The site on this Coriobacteriales nucleoside 2-deoxyribosyltransferase mixes greasy and polar chemistry. Its helices and loops offer leucine, isoleucine and valine side chains alongside arginines and a glutamine, so a binder has to cover hydrocarbon without stranding the polar groups. Every structure and binding effect described here comes from computation, and none from measurement.

Target sequence: MRLYVIGPVSGHERDNREAFEEARRELEAAGFKAVIPHDVVDAGDDWQLAMRQGIREMLRVRAGRPVYDGVAELPGLFGSRGARCERGVCGQLGIPHRTVGEWCAEGAAS

Starting minibinder: FSPAAKALLQEKYDFLRNTVGIEDGDEIYEILRVVFRNSPEMQRVTNAALREYRKLDRLRHGN

Structure prediction before any mutation:
Amino acid sequence: MRLYVIGPVSGHERDNREAFEEARRELEAAGFKAVIPHDVVDAGDDWQLAMRQGIREMLRVRAGRPVYDGVAELPGLFGSRGARCERGVCGQLGIPHRTVGEWCAEGAAS
Amino acid sequence: FSPAAKALLQEKYDFLRNTVGIEDGDEIYEILRVVFRNSPEMQRVTNAALREYRKLDRLRHGN
């Protein structure tokens, strides 16, 4: 299973990359593939472009199959307007979304 | 196709186009096929809409 990681980015030092990379390592240790926005979004300081690129990546389809099976949420997600927007898209489109800890617990149980 | 099925497709199409901001109709319908992958009725409605979209798009672009 491949997961897209969402959480606070803008307004943080180095766009919060260390927190996202730690979450990716935890998800990978639990048996998931994980992608962080820092590796797939290239919008510089343009917040609207970054949001659009991130949402489009989260929704990406290849060969009739979703690229991402779910979305993993960092702590502090609800303090980020962008991350709340991404979570709202998941709810509207029925995309599985869980905290990093919840995904890791599911991976350990399987 | 049932009116409810067509209304649900239109609702999610409009969400992707107007709220998310995806302008490419082929991309929207590829996403919707995934969204509705577990409903044979919605798959048929989505595929029919995609076929009509592509037909109209070709007429607008001259092939």

Each round mutates the template, the best binder so far, and is judged against it. The starting design has no reliable placement on the target, so its residues have no assignable contacts.

## Round 1: positions 12, 21, 22 and 27

The binder takes K12M in helix 1, G21A and I22Q in the following loop, and E27D in helix 2. The set is predicted to impair binding. Placement stays uncertain, and no single mutation can be blamed.

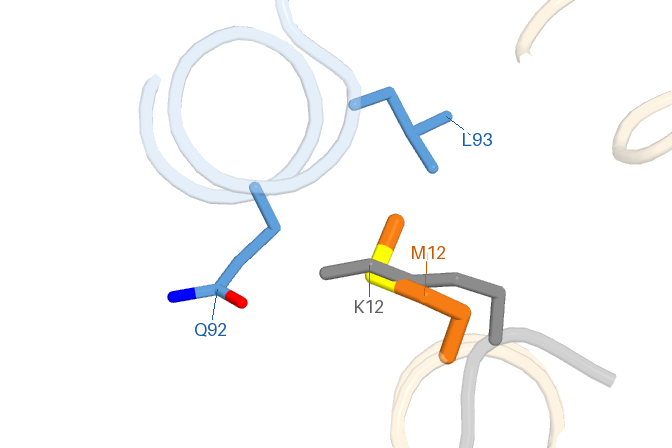
K12M near target Q92 and L93, with the old side chain gray, the new one orange and target residues blue. Dashes in these pictures mark polar contacts in a single prediction; the text goes by what most predictions agree on, which may be fewer bonds.

## Round 2: position 15

F15S replaces an aromatic ring in helix 1 with a small hydroxyl group. This is expected to hurt. Losing hydrophobic surface is a plausible cause, though there is no dependable pose to check.

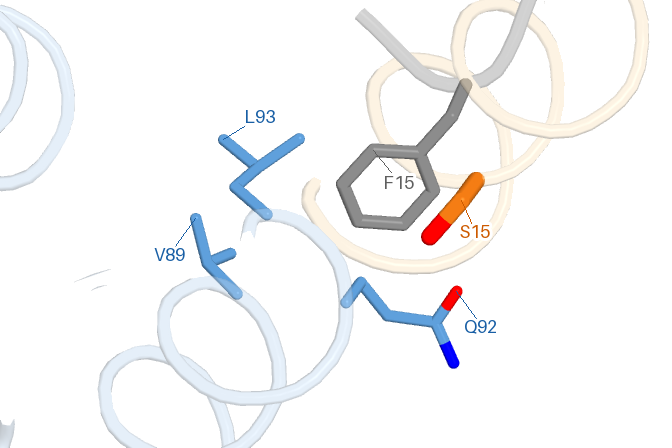
F15S with target V89, Q92 and L93.

## Round 3: position 27

E27A removes a carboxylate from helix 2, and is predicted to impair binding. The charge may be useful, but the binder remains unplaced and no partner can be identified.

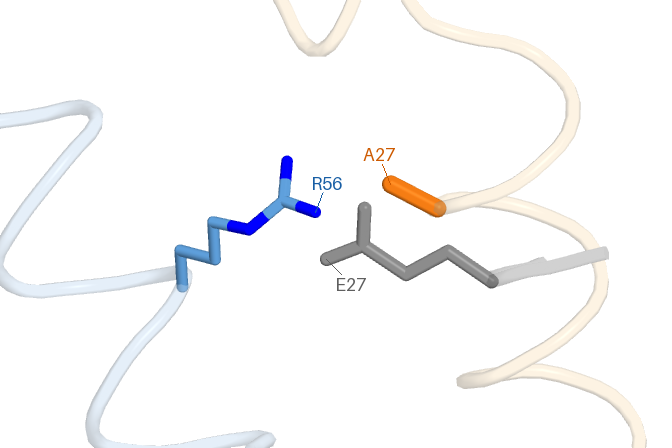
E27A with target R56.

## Round 4: positions 15, 16, 27 and 34

F15Y and L16I alter helix 1, while E27Q and V34L alter helix 2. Although each is conservative, together they are expected to hurt. There are still no trustworthy contacts to explain why.

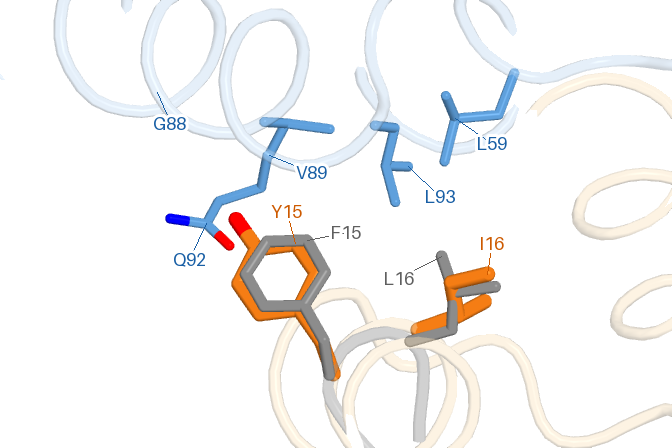
F15Y and L16I with target L59, V89, Q92 and L93.

## Round 5: positions 12, 21, 27 and 34

K12T shortens a helix 1 side chain, G21E charges the loop, and E27Y and V34Y put rings on helix 2. The combination is predicted to impair binding. With no settled pose the cause is unclear, and the starting design remains the template.

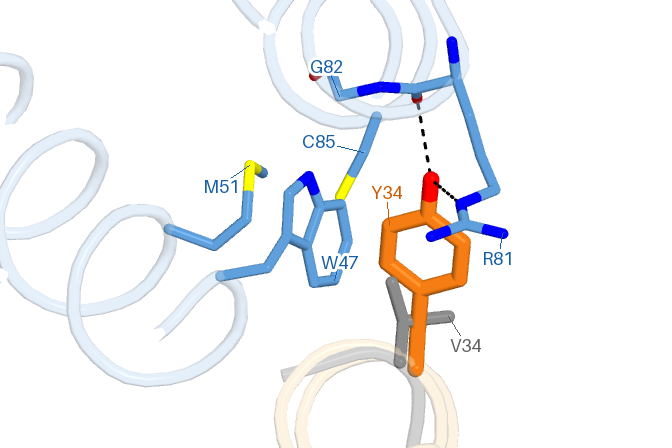
V34Y with target W47, M51 and C85, the old binder laid onto the new pose.

## Round 6: position 20

V20A trims a branched side chain in helix 1 to a methyl group. It is expected to help, and becomes the template. The binder now has a credible pose, with A20 grazing target I55. Alanine favors helices and takes less room than valine, and either property could let this helix settle against the target.

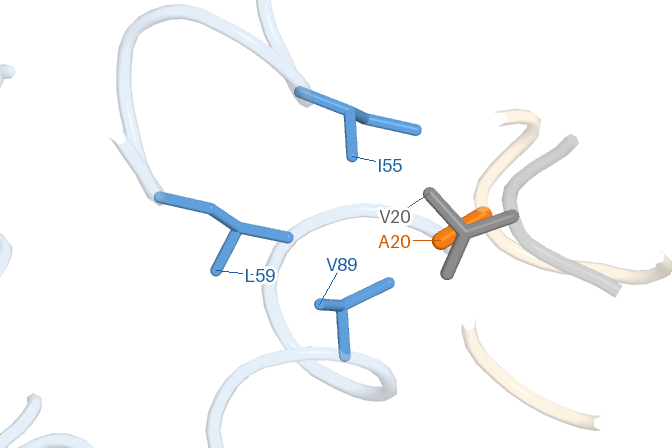
V20A with target I55, L59 and V89.

## Round 7: positions 11, 12, 20 and 27

The mutations are E11D, K12R, A20Y and E27P. In the template, E11 brushes target Q92, K12 hydrogen-bonds to that residue's side chain and backbone, and A20 grazes I55. E27 lies against target R56 and forms a salt bridge with it.

The set is predicted to impair binding severely, and the pose is lost. Tyrosine may crowd position 20, and proline both removes a charge and strains a helix, but the effects cannot be separated.

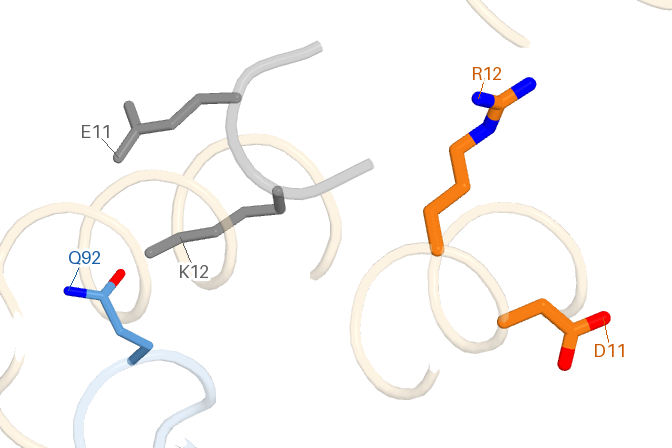
K12R and E11D with target Q92, the variant laid onto the earlier design's pose.

## Round 8: position 61

H61N changes a helix 3 residue that has no lasting contact with the target. Predicted binding is essentially unchanged, and the mutation is not kept. Asparagine makes no stable contact either, which probably explains the indifference.

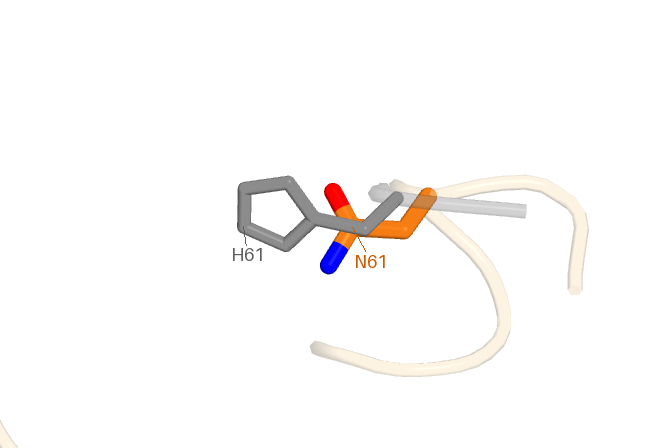
H61N, with no target residue close enough to draw.

## Round 9: positions 11, 16, 27 and 35

E11L, L16K, E27D and V35I come together. Binder E11 skims target Q92, L16 and V35 both rest on L93, and E27 pairs with R56. These mutations are expected to hurt, and no reliable pose survives. Lysine may bring charge into a greasy contact, or aspartate may fall short of the arginine; neither is tested alone.

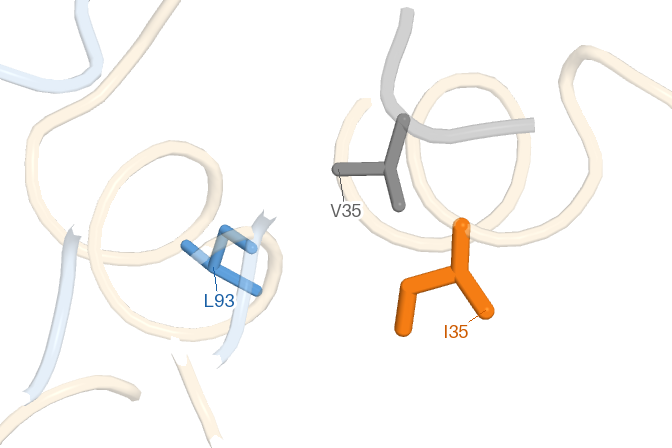
V35I with target L93, the variant laid onto the earlier design's pose.

## Round 10: position 30

E30Q neutralizes a helix 2 glutamate that leans on target V61. It is expected neither to help nor to hurt, so the template stands. Glutamine makes the same contact, suggesting that the side chain's carbons matter more than its charge.

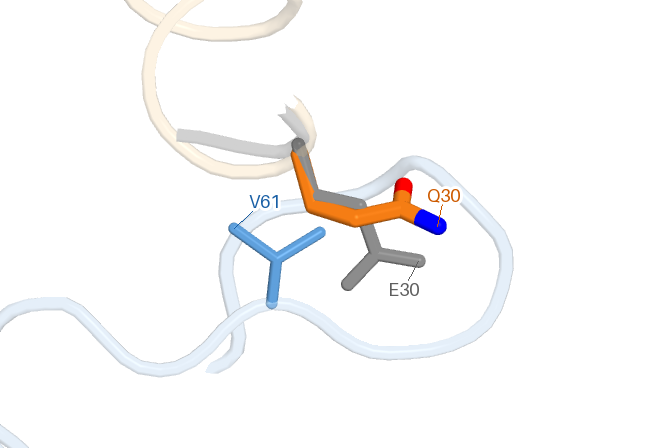
E30Q with target V61.

## Round 11: position 16

L16V shortens a helix 1 residue lying against target L93. The mutation is predicted to improve binding and is carried forward. Valine keeps that contact, while binder T19 now meets target I55 and V89, and A20 sits more firmly on I55. E27 stops packing against R56 but retains the salt bridge. The smaller side chain seems to let helix 1 seat more closely.

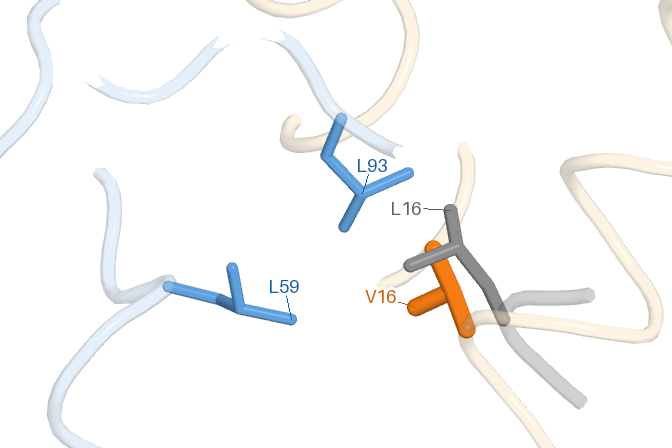
L16V with target L59 and L93.

## Round 12: positions 16, 21, 27 and 30

Next come V16K, G21D, E27W and E30I. Beforehand, V16 touches target L93, G21 lightly brushes R52 and R56, E27 pairs with R56, and E30 contacts V61. The set is expected to hurt badly, leaving the binder without a clear placement. Charge beside L93 and the loss of the salt bridge are both reasonable suspects.

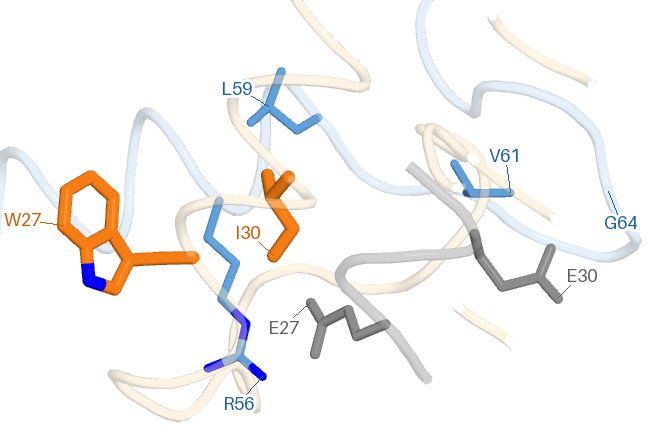
E27W and E30I with target R56, L59 and V61, the variant laid onto the earlier design's pose.

## Round 13: position 30

E30Q is tried on the template carrying V16, where E30 still rests on target V61. The prediction shows no real change, and the mutation is not adopted. Glutamine touches V61 only lightly here, so this contact appears forgiving.

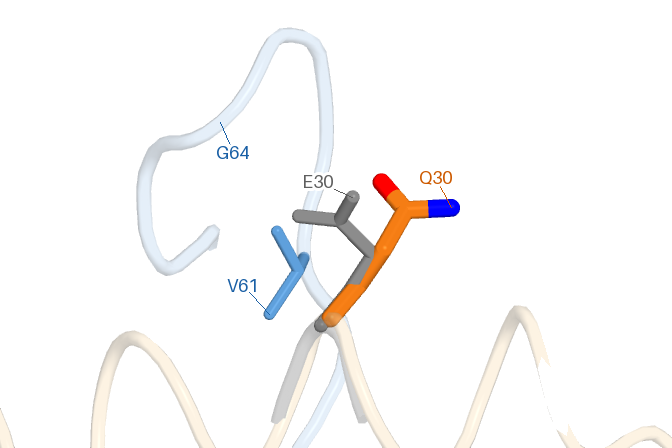
E30Q with target V61 and G64.

## Round 14: positions 1, 19, 30 and 43

F1P, T19E, E30Q and Q43M are combined. Binder T19 lies on target I55 and V89, and E30 on V61. F1 at the N-terminus and Q43 in helix 3 make no persistent target contact.

This set is predicted to improve binding greatly, and all four mutations enter the template. E19 and Q30 keep their predecessors' partners, P1 and M43 gain none, and binder R37 loses a hydrogen bond to the backbone of target G94. These contacts do not explain the gain. E30Q alone was neutral, which points to the other three or to their interplay, without singling one out.

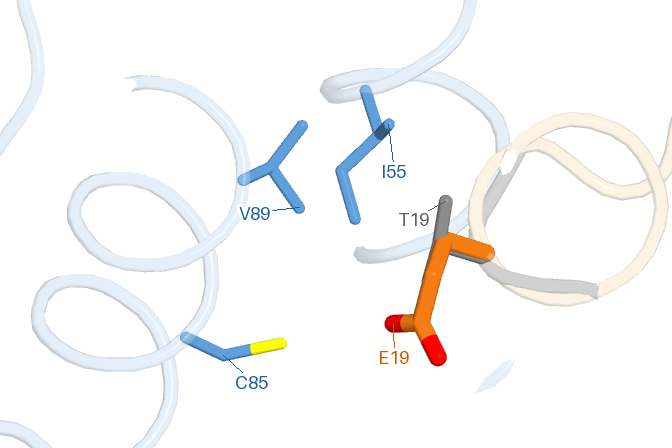
T19E with target I55, C85 and V89.

## Round 15: position 20

A20D puts a carboxylate where a methyl group nestles against target I55 and R56. It is expected to hurt greatly, and the pose becomes unreliable. Despite the nearby arginine, the space probably cannot take a larger, charged group. That fits alanine's earlier advantage over valine.

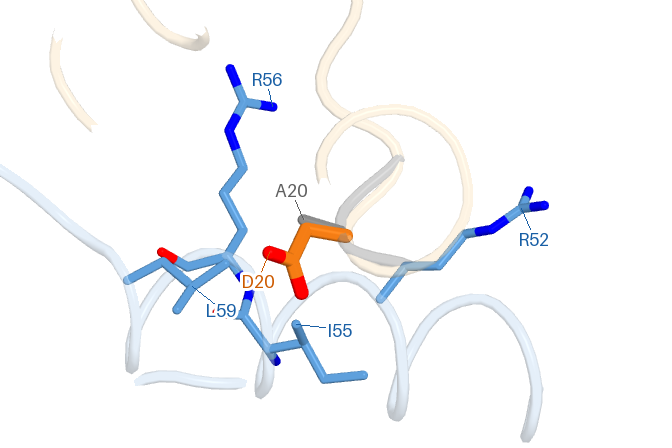
A20D with target R52, I55, R56 and L59, the variant laid onto the earlier design's pose.

## Round 16: position 12

K12L replaces the lysine that hydrogen-bonds to the side chain and backbone of target Q92. The swap is predicted to impair binding sharply, with no dependable pose remaining. Leucine's side chain cannot donate hydrogen bonds, so the binder likely loses a polar anchor.

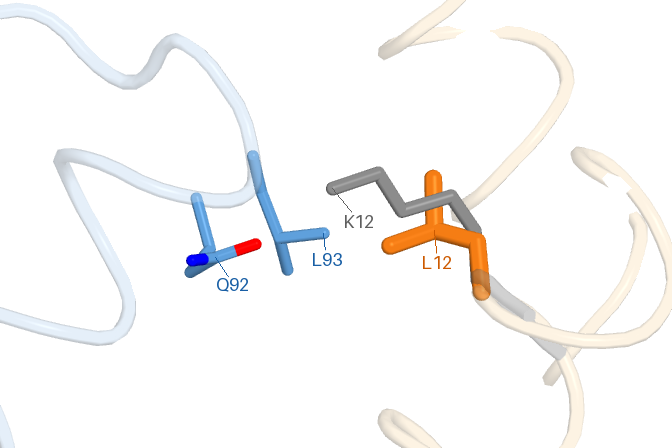
K12L with target Q92 and L93, the variant laid onto the earlier design's pose.

## Round 17: position 34

V34L lengthens a helix 2 residue that sits against target V61 and P66. One extra carbon is expected to hurt badly, and the placement turns uncertain. Both residues are hydrophobic, so shape is the likely issue: leucine may hold the helix away from the target loop.

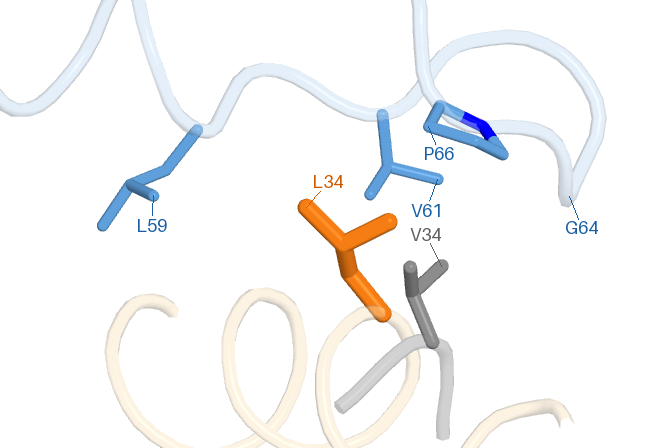
V34L with target L59, V61, G64 and P66.

## What the target wants

The best design is the round 14 template, carrying F1P, L16V, T19E, V20A, E30Q and Q43M. It has a confidently modelled interface and is predicted to bind far better than the start.

Final minibinder: PSPAAKALLQEKYDFVRNEAGIEDGDEIYQILRVVFRNSPEMMRVTNAALREYRKLDRLRHGN

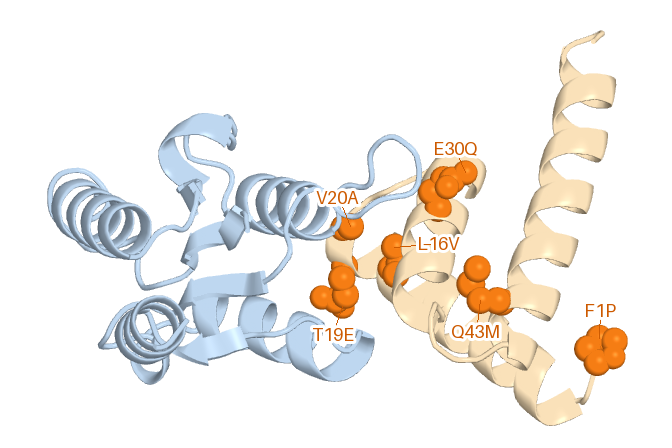
The final complex, with the target pale blue, the binder pale orange and side chains that differ from the start as orange spheres.

The predictions favor a close-fitting hydrophobic face built from helices 1 and 2. Binder F15 covers target V89, Q92 and L93, with V16 and V35 also on L93. A20 fits against I55 and R56, I22 meets R56, I31 meets L59, and V34 rests on V61 and P66. Compact nonpolar side chains are preferred at 16, 20 and 34, and the ring at 15 appears worth keeping.

Two polar interactions complete this face: binder K12 hydrogen-bonds to target Q92, and E27 forms a salt bridge with R56. Glutamate is accommodated at 19, against target I55 and V89, and position 30 accepts glutamate or glutamine. The predictions argue against removing either polar anchor, adding bulk at 16, 20 or 34, and placing charge at 20 or, less certainly, at 16.